# Shaping a nanobody against archaeal ribosomal protein uL5

A phenylalanine set on a helix beside a glutamate is the landmark of this site on archaeal uL5, a protein of the large ribosomal subunit. All structures and binding outcomes here are computed, and none has been measured.

Target: MYIDEDEKEQVFFTEEQKEEVFKKWNSNPMLKPKISKVTVNMAVGASGERLSNAMAILESITGQLPVQCNAKKTIREFGIRKNEPIAAKVTLRGEKASKFLQKAFDVMDHKLKYSSFDKLGNVSFGIKEHIELPETEYDPNLGIFGMDISITVERPGARIKRRHIYQSKIHKNHALDRLESIIYFNTKYNIKIVEKYVVQYY

Starting nanobody: QVQLQESGGGLVEAGGSLRLSCLGSGLPGRLIAMGWFRQAPGKEREFVASINLSGSRINYADSVKGRFTISRDNAKNTVYLQMSSLKPEDTAVYYCAGLDIDDNRVWGQGTQVTVSS

Backbone model:
């Protein structure tokens, strides 16, 4: 299997599909997707100074105080103790989420893999080094951290339609899916889908 | 989604050395630790070595202590297993494993190591 480091843009929807989605959104605003939250994780794997530095960096790049994530159980093979703080996490909403996403998409050159979109339309991707973000300076006292960015996408009416009698009859048309999410990010954030070819050297 | 890809397996004579590599891709910011497990024919998968993301915590199975060394290159998002003084009992499929922040395990496809006597 060959893996090429060059990335090629792929088209995952036709103009007709895009037009159908826009007609759907224009006719019923409750069907237009929105970003519910953006979650940014910096996994560290241990408590201590490195986790404190990750907390400081995450607050600096997002403008919001993060929380520590604790291990849920002891996993002796990996040296993880229950309740040990092992990661820093922040959940962004509203304008803070939008501002952070603009920076993060700039790092990705507005390119995401198809696999970054799950079947429910949520989006996840990683940034290898936090200093790739615009307006971010390297601080040798804090170091460099990678991060995982998760975007939760939903329709505005998701909670209203949990009353399952009527909802089950229309769910496949109402449910947000990968294609609609791709179109949403393509049109609102100029995101293009790419598949990476990487040459493996063995 | 996190993907793990092993390399470096092969055939080696007893007393020899091999270096296994595991490249992580996808969402590397979700992993808190990585490690190696192995499975010999007819046996259950067993722990070999692990390292947390910062490199501050390293664990080895008793059967490999002093012979195997796990290390991590954060710039390449790669974990290595340097195997020395190999024995026929080390013959197995070696799997890279990752542990994410939600306690889920991620597995590679495995690489065969065969130690001839």

Numbering runs sequentially along each chain, with no antibody scheme. Every mutation is in the binder, and the parent sequence is the best design so far.

## 1. S50L+N59F

What do greasier CDR2 side chains do?

Prediction: S50L+N59F brings a large predicted loss. Ser50 hydrogen-bonds to the target's Glu77 backbone and lies against Phe78, while Asn59 only grazes that stretch. Leucine cannot make this bond, a possible cause, but the mutant has no reliable modelled placement to check.

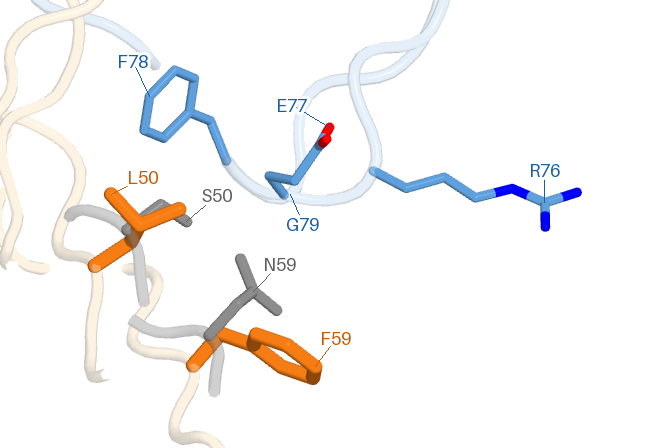
S50L+N59F beside target Glu77 and Phe78, with old side chains gray, new ones orange and target residues blue. Here and below, any dashes link polar atoms that lie close in one sampled model; the description keeps to bonds found in a majority of the models.

## 2. L53K

Can lysine replace a CDR2 leucine?

Prediction: L53K comes out ahead and becomes the parent sequence. Leucine touches target Ala43 and Val44, whereas lysine keeps only Ala43. Elsewhere, binder Asp103 gains hydrogen bonds to the target's Lys72 and Lys73 backbone, so the benefit may be indirect.

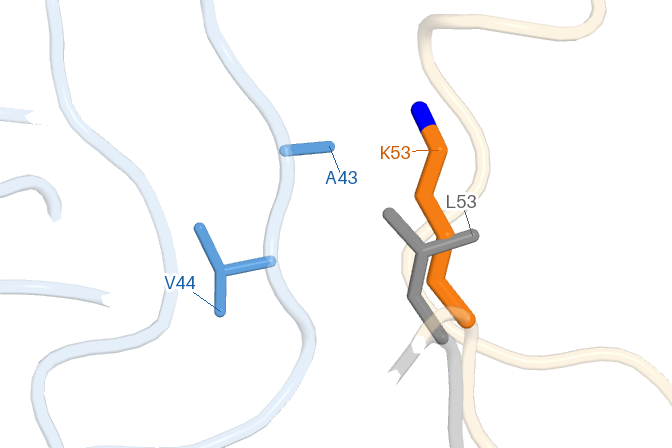
L53K beside target Ala43 and Val44.

## 3. I32Y

How does a ring fare in CDR1?

Prediction: I32Y leaves computed binding about level and is dropped. Tyrosine keeps isoleucine's contacts with target Gly45, Ile80 and Ile86 but loses Ala43. The ring seems to fit without adding anything.

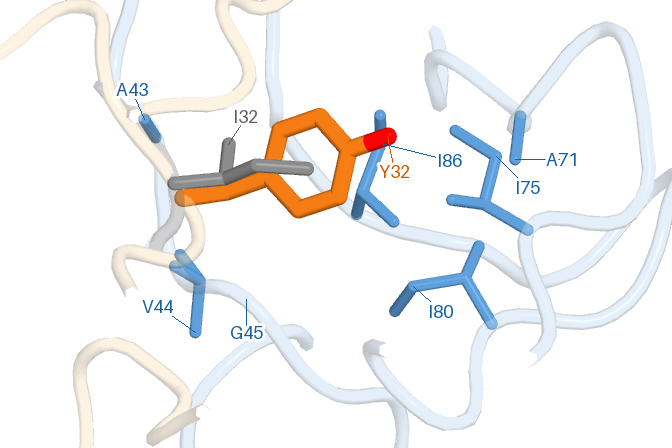
I32Y among target Ala43, Gly45, Ile80 and Ile86.

## 4. L27M+I101P

What follows from methionine in CDR1 and proline in CDR3?

Prediction: With L27M+I101P, computed binding goes down. Met27 keeps target Ser124 and Phe125 and adds Asp148. Pro101 gives up isoleucine's packing against target Asn41, Ala43 and Ala87, and binder Asp103 loses its hydrogen bonds. Proline may distort CDR3, though neither mutation is tested alone.

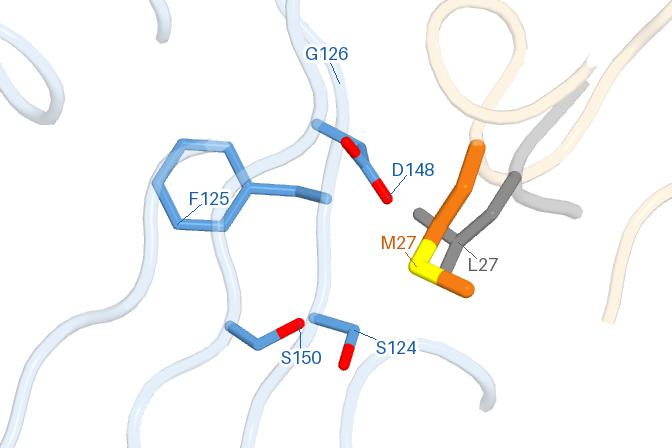
L27M near target Ser124, Phe125 and Asp148.

## 5. D102S

Does this CDR3 charge matter?

Prediction: D102S scores about even with the parent sequence, which stays. Asp102 merely brushes target Lys72, and serine finds no lasting partner, so there is apparently little to lose.

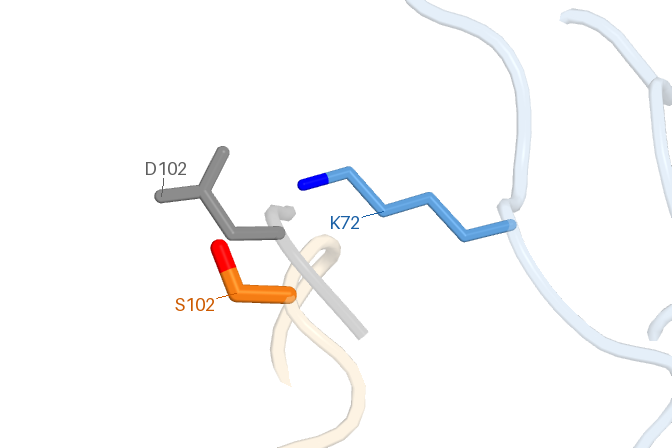
D102S beside target Lys72.

## 6. L31F+I32K+K53V

What if CDR1 and CDR2 change together?

Prediction: L31F+I32K+K53V scores far below the parent sequence, with no dependable modelled complex. Leu31 skims target Ala43 and Lys53 rests on it, while Ile32 nestles against target Ile80 and Ile86. Burying lysine in that nonpolar patch is a plausible but unisolated cause.

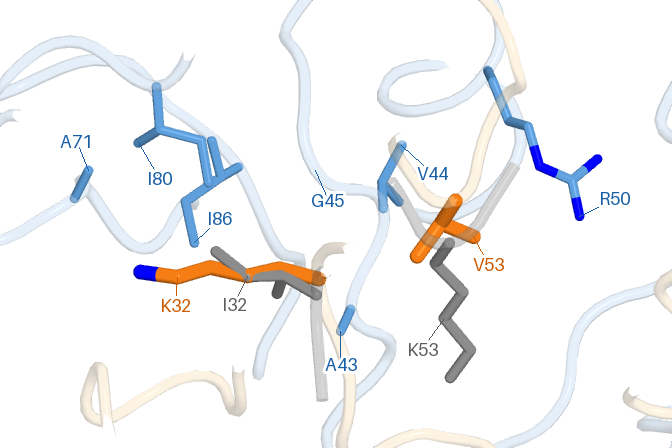
I32K+K53V near target Ala43, Ile80 and Ile86.

## 7. S54K+D103S

How does a more positive binder fare?

Prediction: S54K+D103S is predicted to weaken binding greatly. Either side chain at 54 only grazes target Val44. Ser103 keeps the hydrogen bond to the target's Lys72 backbone but loses that to Lys73, along with packing on Ala71 and Lys72. Removing an acid beside these lysines may also cost.

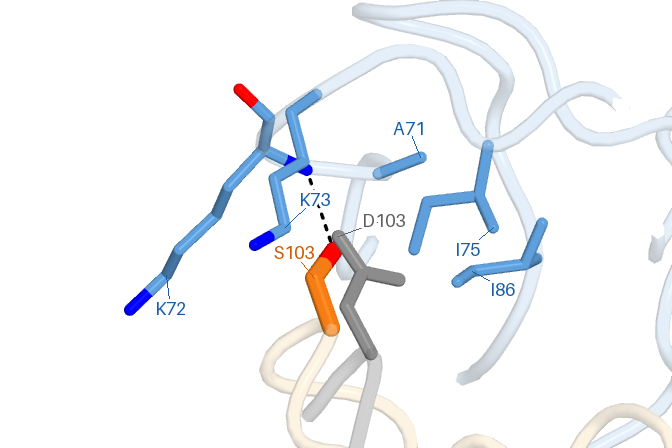
D103S beside target Ala71, Lys72 and Lys73.

## 8. I32V

What does trimming one carbon do?

Prediction: I32V gives a predicted gain and is carried forward. Valine retains target Ala43, Gly45 and Ile86 but releases Ile80, while binder Asn52 settles against Gly45. The loops may seat better, though size alone cannot explain it, since tyrosine matches isoleucine.

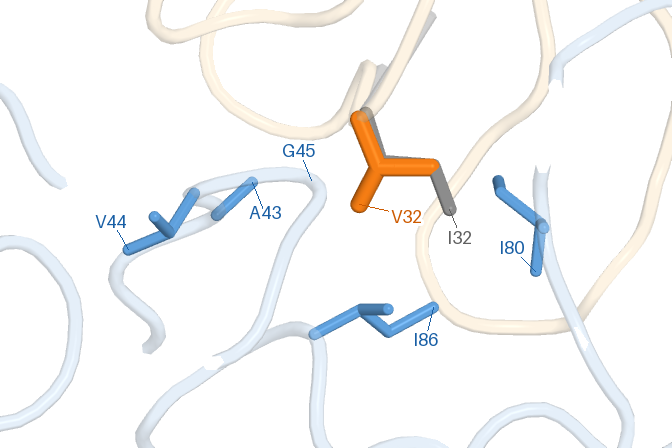
I32V among target Ala43, Gly45, Ile80 and Ile86.

## 9. V32I+S56G

What if isoleucine returns alongside a CDR2 glycine?

Prediction: V32I+S56G comes out behind. Ile32 regains target Ile80, binder Asn52 leaves target Gly45, and Gly56 loses serine's faint touch on target Ala46. Undoing I32V could account for the result, leaving glycine's share uncertain.

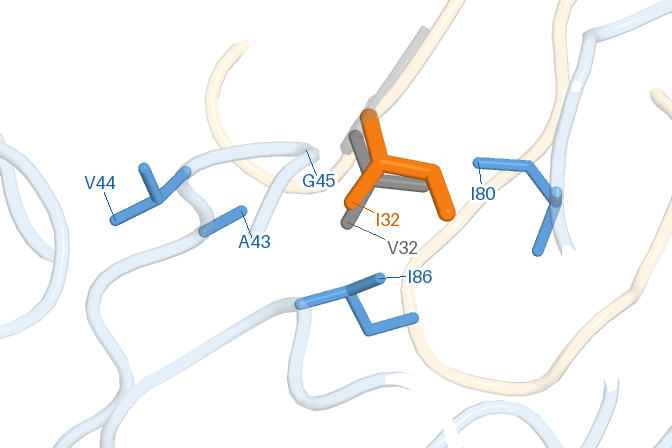
V32I among target Gly45, Ile80 and Ile86.

## 10. M34N+L99G+I101M

What comes of reshaping CDR3 along with position 34?

Prediction: M34N+L99G+I101M roughly ties, so the parent sequence stands. Gly99 forfeits leucine's packing on target Ile75 and Phe78. Position 101 shifts from target Asn41 and Ala87 to Cys69, Asn70 and Ile86, and position 34 stays marginal. New contacts, including a salt bridge from binder Asp102 to target Lys72, may offset the losses.

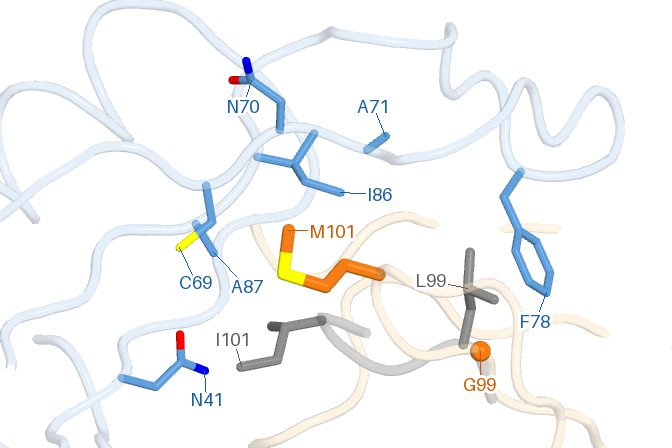
L99G+I101M near target Asn41, Cys69, Phe78 and Ile86.

## 11. S50R+D103G

What if one side chain grows and another disappears?

Prediction: Computed binding goes down sharply with S50R+D103G. Arg50 keeps serine's partners and adds a hydrogen bond to the target's Arg76 backbone, but binder Phe47 loses target Glu77. Gly103 surrenders aspartate's hold on target Lys72 and Lys73. Crowding at 50, the gap at 103, or both may be responsible.

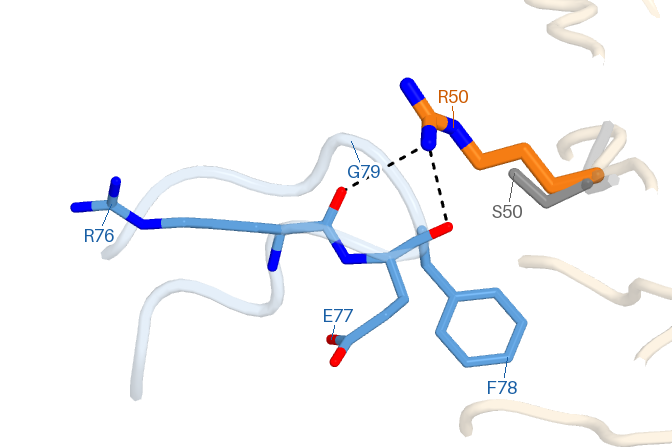
S50R beside target Arg76, Glu77 and Phe78.

## 12. G29S

What does a small polar side chain do here in CDR1?

Prediction: G29S makes no clear difference and is not kept. Glycine hardly reaches the target, whereas serine touches target Met147 and hydrogen-bonds to its backbone. That bond may simply replace one to water.

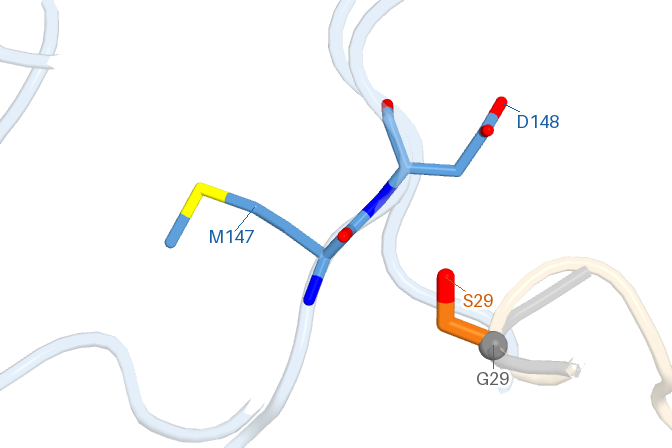
G29S beside target Met147 and Asp148.

## 13. I101T+D103L

What if polar and nonpolar trade places in CDR3?

Prediction: I101T+D103L scores above the parent sequence and replaces it. Thr101 hydrogen-bonds to target Asn41, where isoleucine only packed, and touches Cys69 and Ala87. Leu103 exchanges aspartate's hydrogen bonds for packing on target Ala71, Lys73, Ile75 and Ile80. Either mutation could drive the gain, but an acid at 103 is evidently dispensable.

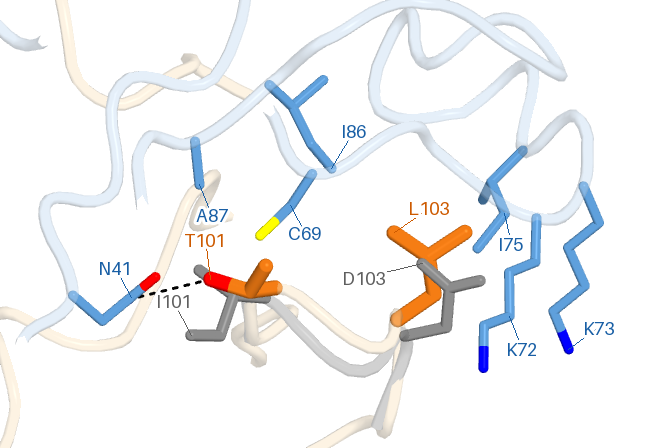
I101T+D103L near target Asn41, Cys69, Lys73 and Ile75.

## 14. P28Y+G29L+M34E

How does a broader CDR1 rewrite fare?

Prediction: P28Y+G29L+M34E is predicted to strengthen binding and is kept. Leu29 lies against target Gly126, Ile127 and Met147, beyond glycine's reach. Tyr28 only skims target Lys128, and Glu34, like methionine, scarcely meets target Phe78. Nonpolar coverage wider than serine's is the likeliest reason, although Leu29 is never tested alone.

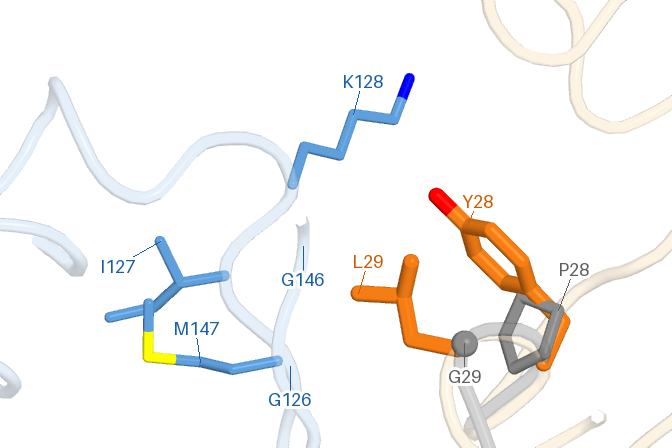
P28Y+G29L near target Gly126, Ile127, Lys128 and Met147.

## 15. R30W

Can tryptophan stand in for a CDR1 arginine?

Prediction: R30W falls far behind. Arg30 forms a salt bridge with target Asp148. Tryptophan still touches Asp148 and hydrogen-bonds to it through its own backbone, which suggests that the charge pairing is what matters.

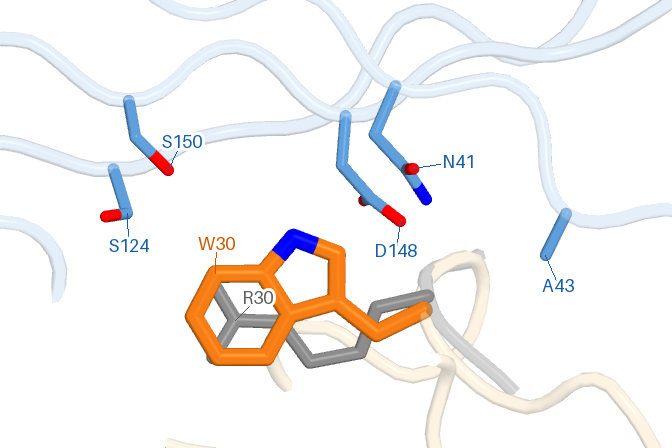
R30W near target Asn41, Asp148 and Ser150.

## What the target wants

Mutant 14 is the best overall and scores far above the start, carrying P28Y+G29L+I32V+M34E+L53K+I101T+D103L.

Final nanobody: QVQLQESGGGLVEAGGSLRLSCLGSGLYLRLVAEGWFRQAPGKEREFVASINKSGSRINYADSVKGRFTISRDNAKNTVYLQMSSLKPEDTAVYYCAGLDTDLNRVWGQGTQVTVSS

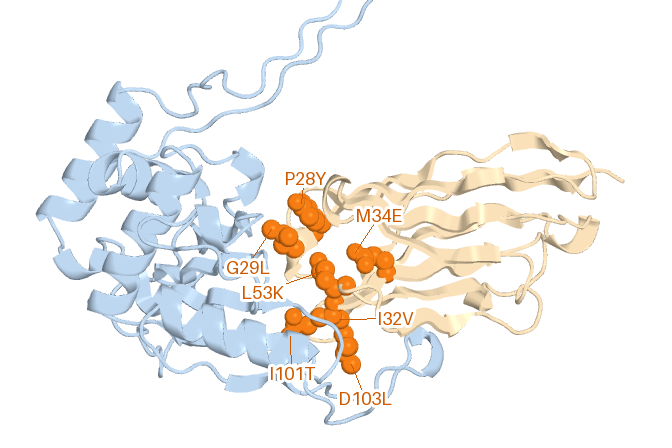
The final complex, with the target pale blue, the binder pale orange and side chains that differ from the start as orange spheres.

The predictions favor arginine at binder position 30, facing target Asp148, valine at 32 against target Ala43, Gly45 and Ile86, and lysine at 53. On the evidence of combined mutations, they also favor leucines at 29 and 103 to cover nonpolar surface, and threonine at 101 to hydrogen-bond with target Asn41. Binder Ala33, Phe37, Phe47, Ser50, Leu99 and Arg105 surround target Glu77 and Phe78 in both the starting and final models.

The predictions argue against trading Arg30 for an aromatic residue. Less certainly, since these mutations never come alone, they disfavor bulk at 50, lysine at 32, proline at 101 and very small residues at 103.